# Shaping a minibinder against isocitrate dehydrogenase

The target is isocitrate dehydrogenase from Flavobacteriales, and the sequence used here may represent just one domain.

Target sequence: MKKINLIDGHFNSFEAREILMDLCNKNLNFNQVQNFSSQIRFGKDDTNALKRIDSLNESKSSICEILNEAKATNKKLIIKSFIEIEYED

Its site is a mostly helical surface that mixes hydrophobic side chains with polar and charged ones. The binder is a 94-residue minibinder, which at the outset cannot be placed reliably on the target.

Starting binder: LEEVRAFVGRKQIEFAAVAHLPFDEHKPRLLRMRADFYREGEEAVEQAIAEGESPEDLRRIKRMVRIDKRFMNFLLKNREQDNKVDKAFRGENQ

Computed backbone of the complex, before any changes:
């Protein structure tokens, strides 16, 4: 397993919104495509995709609240994010 | 049937990729892609009828086209809302 840093820095609220919302929306889009593809191919929802969509929407809401507060108080945000990658045999 | 599945899948991927781009700049393209898909989807159904596809296969074809129309509308609505919220956040209400 390898940990790879993706975000590590200090951002103003506008920079943070651009980075974080883009990440959330990209992953939302991927999972929405997966679910619609499942409906086309198999006539049923992709339950994993739906769970991810729900989680990502909750994450977006929480992030939006943080960003709004940072903007209102003129504070910068410290953001750290990493991914873990491993091969599946 | 497999041709229609491939067609719909390709359009779904193409649409999602453009929807990822900056919305104000690419909205006209997304609207054009949706309009093209509505026309091409109707043509696919008409061709299936003309070729004497079984009632079961015709139902599947119609379902695939309908689902992808819903997908395109869903994506457009979500992107439009996200763009509106982003503009409000930046103070760029248009």
């Amino acid at each position: 397993m390898k940990k790879i840093n993706l975000i590590d820095g200090h951002f103003n609220s506008f920079e943070a919104r651009e980075i974080l919302m883009d990440l959330c929306n990209k992953n939302l889009n991927f999972n929405q495509v997966q679910n619609f593809s499942s409906q086309i191919r198999f006539g049923k929802d992709d339950t994993n995709a739906l769970k991810r969509i729900d989680s990502l929407n909750e994450s977006k809401s929480s992030i939006c609240e943080i960003l709004n507060e940072a903007k209102a108080t003129n504070k910068k945000l410290i953001i750290k994010s990493f991914i873990e990658i491993e091969y599946e045999d | 049937l497999e041709e229609v599945r491939a067609f719909v899948g390709r359009k779904q991927i193409e649409f999602a990729a453009v929807a990822h781009l900056p919305f104000d700049e690419h909205k006209p393209r997304l609207l054009r892609m949706r309009a093209d898909f509505y026309r091409e989807g109707e043509e696919a159904v008409e061709q299936a009828i003309a070729e004497g596809e079984s009632p079961e296969d015709l139902r599947r074809i119609k379902r695939m086209v309908r689902i992808d129309k819903r997908f395109m509308n869903f994506l457009l609505k979500n992107r439009e809302q996200d763009n509106k919220v982003d503009k409000a956040f930046r103070g760029e209400n248009q």

All structures and outcomes here are computed predictions, untested by experiment. Each candidate is made from, and compared with, the working design, meaning the best one so far.

## H20R + F89Q

The predicted call on H20R + F89Q is reduced binding. Binder His20, in helix 1, becomes a positively charged arginine, and Phe89, in helix 3, trades its aromatic ring for an amide. Neither design settles into a trustworthy pose, so contacts cannot explain the decline. The starting binder stays.

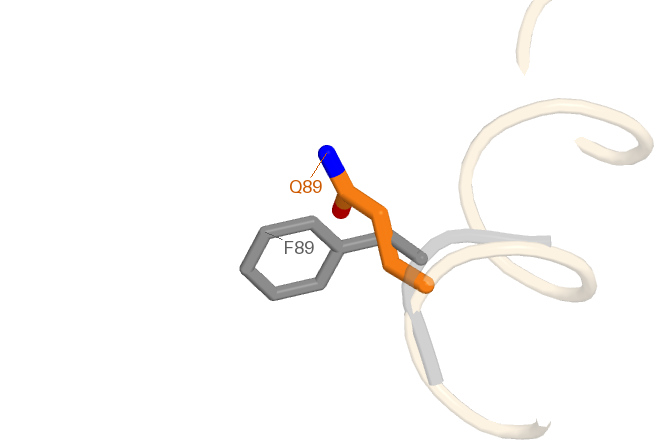
F89Q, with the old binder laid onto the new pose, the old side chain gray and the new one orange; target residues, blue in close-ups, are too distant to appear here. The close-ups each come from a single predicted structure, whose polar contacts are dashed; only those that persist from model to model count as bonds in the text.

## G9L + V85E

With G9L + V85E, the binder is expected to bind far more tightly. It now takes a defined pose, with Leu9 in helix 1 resting against target Ser37, Ile40 and Arg41, while Glu85 in helix 3 only grazes target Arg17. Leucine offers hydrophobic surface and favors a helix more than glycine does, which plausibly helps, though the two mutations are not separated. Both enter the working design.

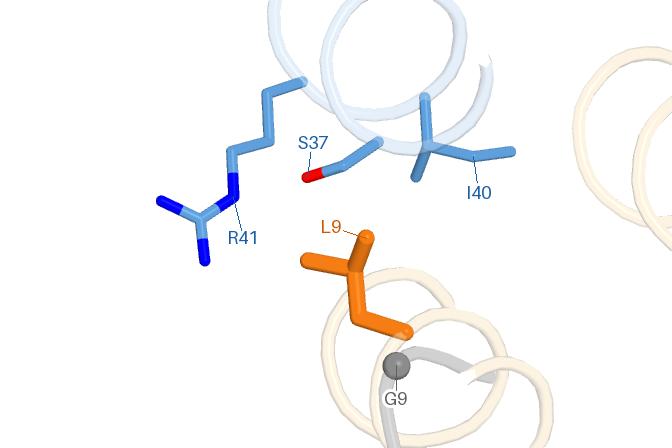
G9L beside target Ser37, Ile40 and Arg41.

## I67E + R90K

Given I67E + R90K, the model would expect diminished binding. In binder helix 3, Ile67 lies against target Gln39 and Ile40, whereas Glu67 meets Phe36 instead, and binder Phe74 loses its contact with that ring. Binder Arg90 skims target Phe14 and Glu18, while Lys90 settles against Phe14. A carboxylate among hydrophobic groups may be the cost, but neither mutation is isolated, and neither is kept.

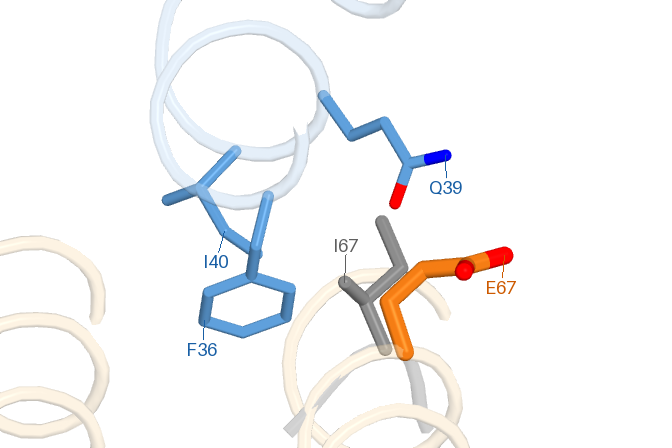
I67E with target Phe36, Gln39 and Ile40.

## H20M

With H20M, the candidate likely ranks above the working design. Binder His20 contacts target Lys26 and Asn29, hydrogen bonding to the latter. Met20 gives up that bond but touches both residues and also reaches target Asn25. Its flexible, nonpolar chain may fit better along the carbon portions of these polar side chains. H20M is carried forward.

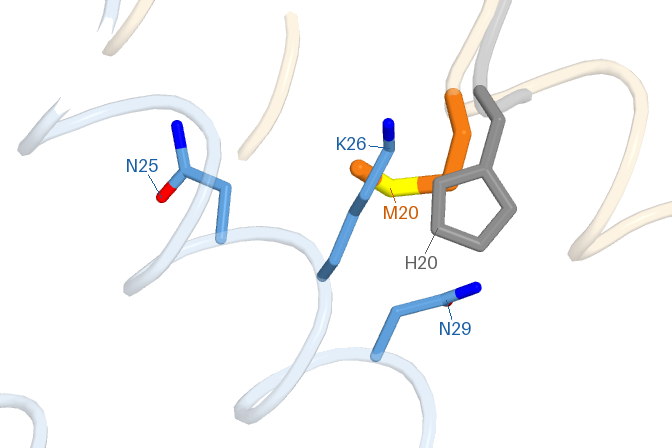
H20M alongside target Asn25, Lys26 and Asn29.

## A16Y

Under A16Y, predicted affinity goes down. Ala16, in binder helix 1, makes a backbone hydrogen bond to target Asn29. Tyr16 instead presses against target Asn29 and Val33, and binder Met20 loses target Asn25. Elsewhere, binder Arg5 gains a hydrogen bond to the target Ile40 backbone, while target Glu18 forms a salt bridge with binder Arg90 but nears the like charge of binder Asp86. The bulky ring seems to shift a close fit, and alanine stays.

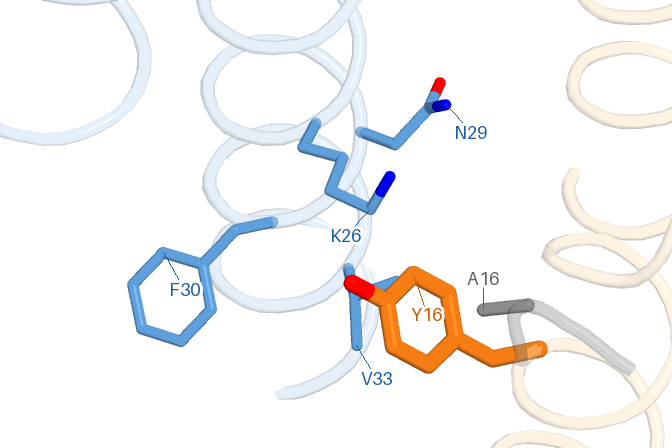
A16Y among target Lys26, Asn29, Phe30 and Val33.

## R5E + F89V

For R5E + F89V, computed affinity is greatly worsened. Arg5, in binder helix 1, leans on target Ile40 and Arg41, which Glu5 scarcely reaches. Binder Phe89 nestles among target Ser13, Phe14, Arg17, Leu67 and Lys71, with a backbone hydrogen bond to Lys71, but Val89 retains only Arg17.

The salt bridge from binder Asp86 to target Arg17 also goes, as does binder Met20's contact with target Asn25, although binder Gln12 gains a hydrogen bond to the target Val33 backbone. Valine probably underfills the space left by the ring, but R5E may contribute too. Both are discarded.

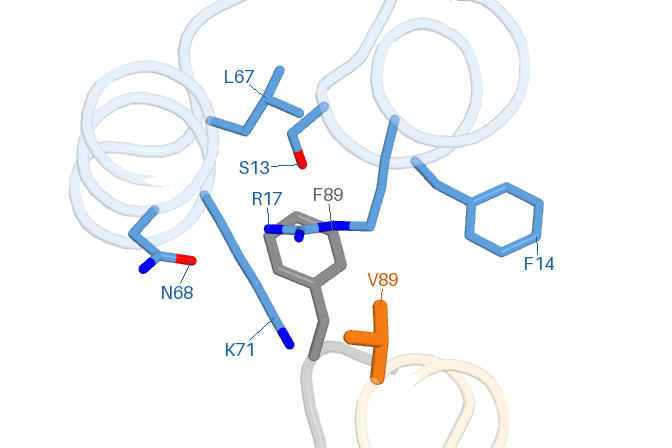
F89V with target Ser13, Phe14, Arg17, Leu67, Asn68 and Lys71.

## Q12G

Q12G is predicted to enhance binding greatly. Gln12, in binder helix 1, sits against target Phe36, whereas Gly12 hardly meets it, and binder Arg5 gains a hydrogen bond to the target Ile40 backbone. Glycine usually costs helix stability, so the gain suggests that the glutamine crowds Phe36 and that removing it lets the helices sit together better. Q12G joins the working design.

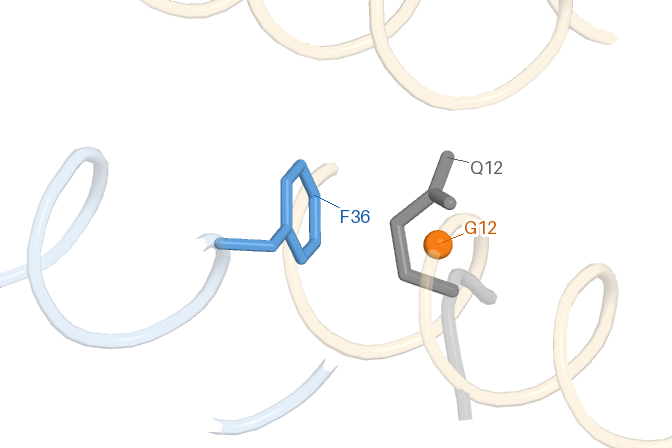
Q12G opposite target Phe36.

## D68M + D82L

With D68M + D82L, the binder is expected to bind about as tightly. In binder helix 3, Met68 makes fuller contact with target Phe36 than Asp68 does. Leu82 gives up the aspartate's salt bridge to target Lys60 and lies against target Asn25. New packing may offset the lost charge pair, or both changes may matter little. Neither is kept.

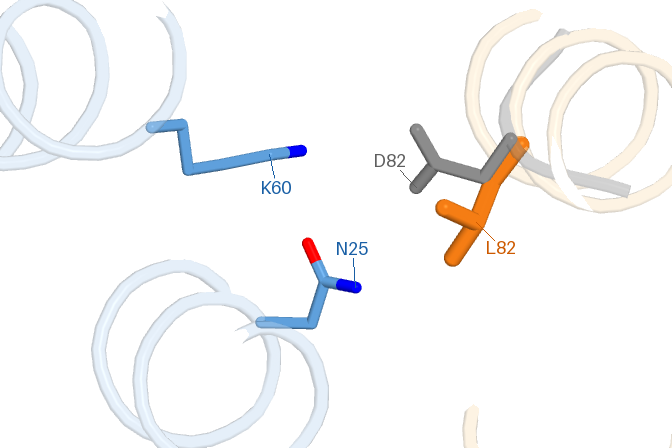
D82L near target Asn25 and Lys60.

## R5P + D68G

Given R5P + D68G, the model would expect improved binding. Binder Pro5 lacks the arginine's hydrogen bond to target Ile40 and only brushes that residue. Binder Gly68, like Asp68, has marginal contact with target Phe36. These contacts do not explain the gain, and neither mutation can be credited alone. Both are carried forward.

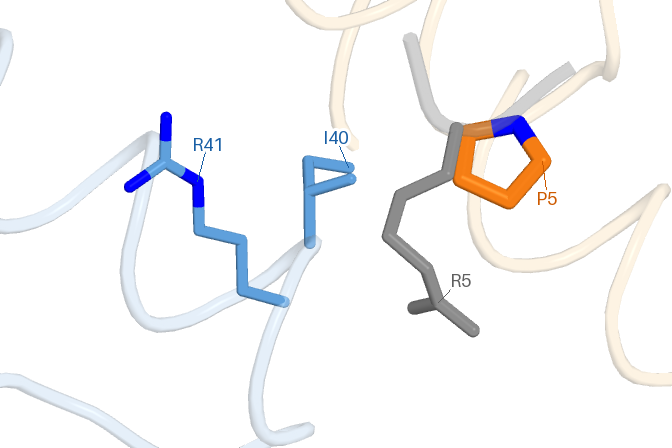
R5P next to target Ile40 and Arg41.

## I67V

With I67V, the candidate likely ranks alongside the working design. Either binder side chain contacts target Phe36, Gln39 and Ile40, so a slightly smaller branched hydrophobic residue appears sufficient for this patch. Ile67 remains.

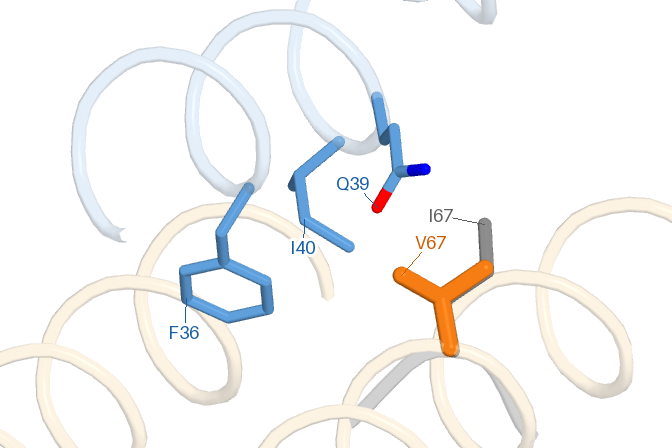
I67V facing target Phe36, Gln39 and Ile40.

## P5A + A88D

Under P5A + A88D, modelled affinity holds roughly steady. Binder position 5 only skims target Ile40, before and after, and the same holds for position 88, in helix 3, and target Lys71. Asp88 forms no salt bridge despite the nearby positive charge. Both positions seem peripheral, and neither mutation is adopted.

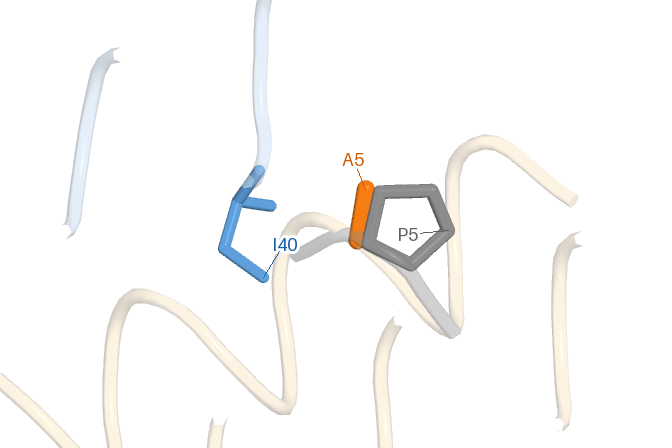
P5A near target Ile40.

## M64Y

For M64Y, predicted affinity is essentially maintained. Met64, in binder helix 3, rests on target Ile40, and so does Tyr64. Either residue presumably supplies enough nonpolar surface for the isoleucine. Methionine stays.

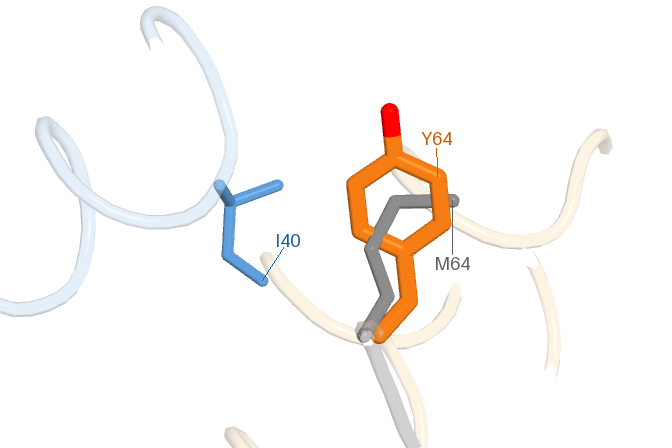
M64Y against target Ile40.

## M20Q

The predicted call on M20Q is little change in binding. Binder Gln20 keeps contact with target Asn29 but lets go of Asn25 and Lys26. This cautions against attributing the earlier H20M gain to the added Asn25 contact, since removing histidine may matter more. Met20 is retained.

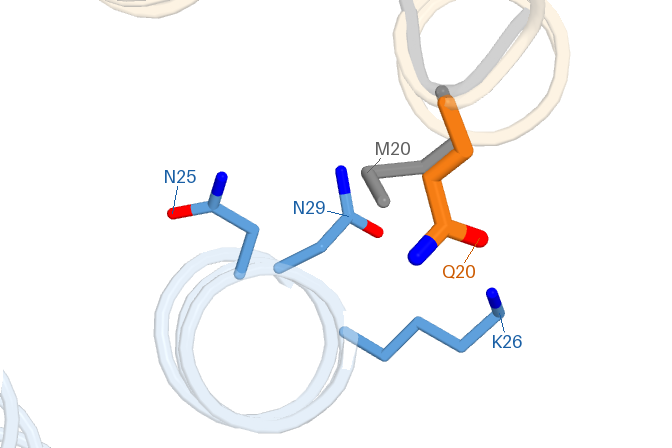
M20Q with target Asn25, Lys26 and Asn29.

## M20I

With M20I, the binder is expected to hold on about as tightly. Binder Ile20 touches target Lys26 and Asn29 but misses Asn25, which again looks dispensable. The position seems to accept several uncharged, nonaromatic side chains. The working design is unchanged.

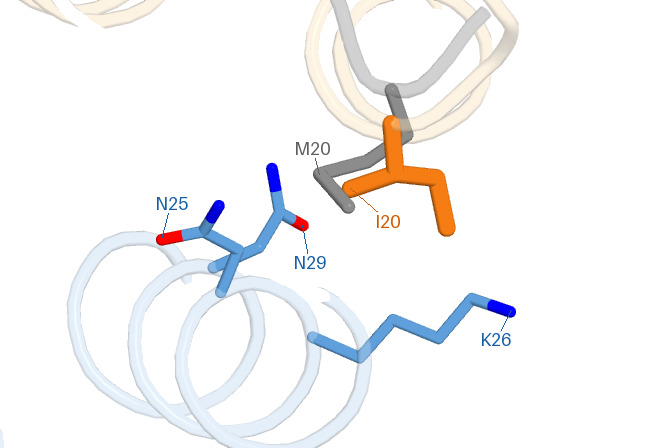
M20I beside target Asn25, Lys26 and Asn29.

## F89G

Given F89G, the model would expect diminished binding. Binder Gly89 preserves the backbone hydrogen bond to target Lys71, but the ring's packing disappears, along with the salt bridge from binder Asp86 to target Arg17. Neighboring binder residues gain contacts: Ala88 a backbone hydrogen bond to target Lys71, Glu92 packing against that lysine, and Arg90 packing against target Phe14. These do not compensate, which suggests that the ring itself matters. Phe89 stays.

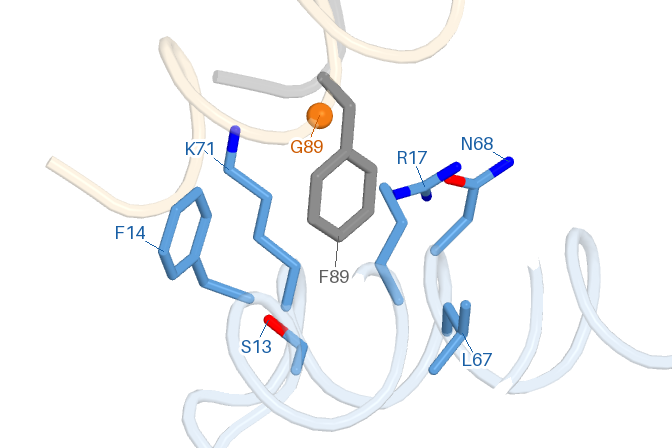
F89G amid target Ser13, Phe14, Arg17, Leu67, Asn68 and Lys71.

## F74D

With F74D, the candidate likely ranks about level with the working design. Phe74, in binder helix 3, touches target Gln32, while Asp74 has no lasting contact with the target. This aromatic contact apparently contributes little. The mutation is not kept.

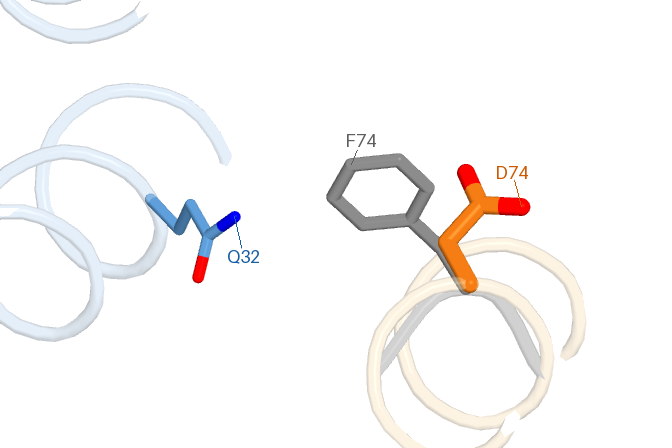
F74D near target Gln32.

## F89W

Under F89W, computed affinity stays about the same. Binder Trp89 keeps the phenylalanine's packing partners and backbone hydrogen bond, and adds a hydrogen bond to target Asn68. Binder Arg90 also settles onto target Phe14. Either aromatic side chain seems to fill the space, and the extra contacts bring no clear benefit. Phe89 is retained.

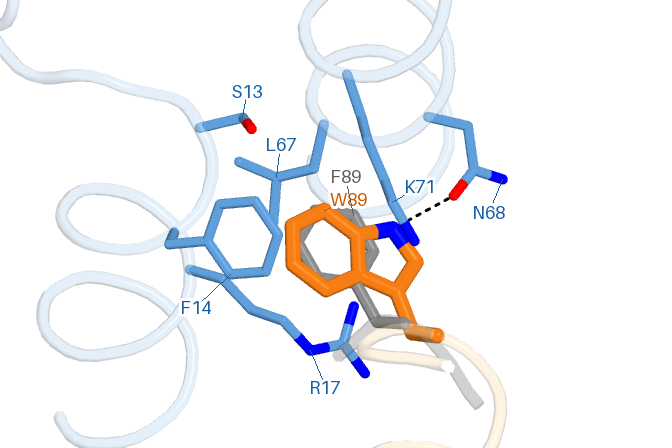
F89W among target Ser13, Phe14, Arg17, Leu67, Asn68 and Lys71.

## R90L

For R90L, predicted affinity is broadly maintained. Binder Arg90 only grazes target Phe14 and Lys71, whereas Leu90 lies against Phe14. Leucine suits an aromatic neighbor, but the contact may be too peripheral to matter. The mutation is left out.

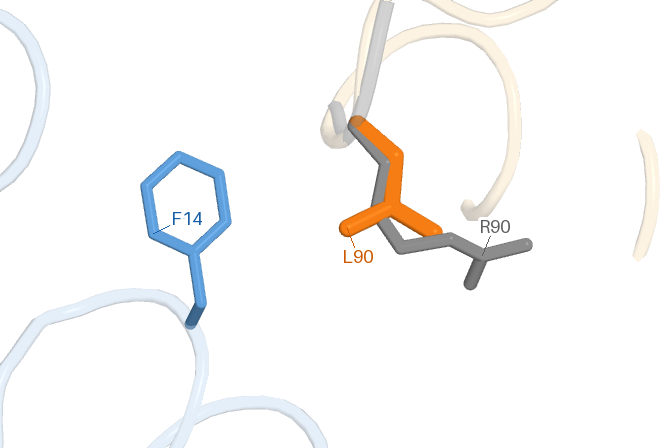
R90L beside target Phe14.

## The final design

The best design overall carries R5P + G9L + Q12G + H20M + D68G + V85E. It is predicted to bind far better than the starting binder, and its interface is modelled with confidence.

Final binder: LEEVPAFVLRKGIEFAAVAMLPFDEHKPRLLRMRADFYREGEEAVEQAIAEGESPEDLRRIKRMVRIGKRFMNFLLKNREQDNKEDKAFRGENQ

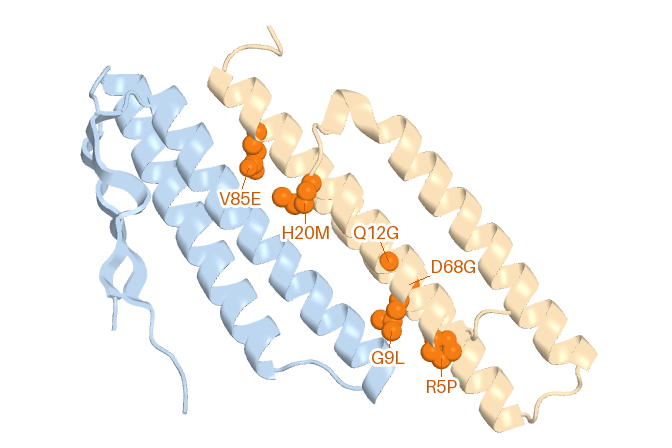
The whole final complex, with the target pale blue, the binder pale orange and side chains that differ from the start as orange spheres.

## What this target wants from a binder

The predictions favor nonpolar side chains around target Phe36 and Ile40, supplied by binder Val8, Leu9, Met64, Ile67 and Phe71. Tyrosine serves about equally at binder position 64, as does valine at 67, while glutamate at 67 is suspect. Helix 1 also seems to need room, with glycine favored over glutamine at 12 and alanine over tyrosine at 16. At 20, methionine, glutamine or isoleucine is preferable to histidine. Pro5 and Gly68 are favored as a pair, though neither makes much contact.

The other anchor is binder position 89, where the predictions favor phenylalanine or tryptophan between target Phe14, Arg17, Leu67 and Lys71, and argue against small replacements. Binder Asp86 and Asp82 pair with target Arg17 and Lys60, respectively, and binder Phe74 and Leu75 meet target Gln32, although Asp82 and Phe74 appear replaceable. Overall, the predictions favor keeping the aromatic anchor, covering the hydrophobic patch and avoiding bulk at binder positions 12 and 16.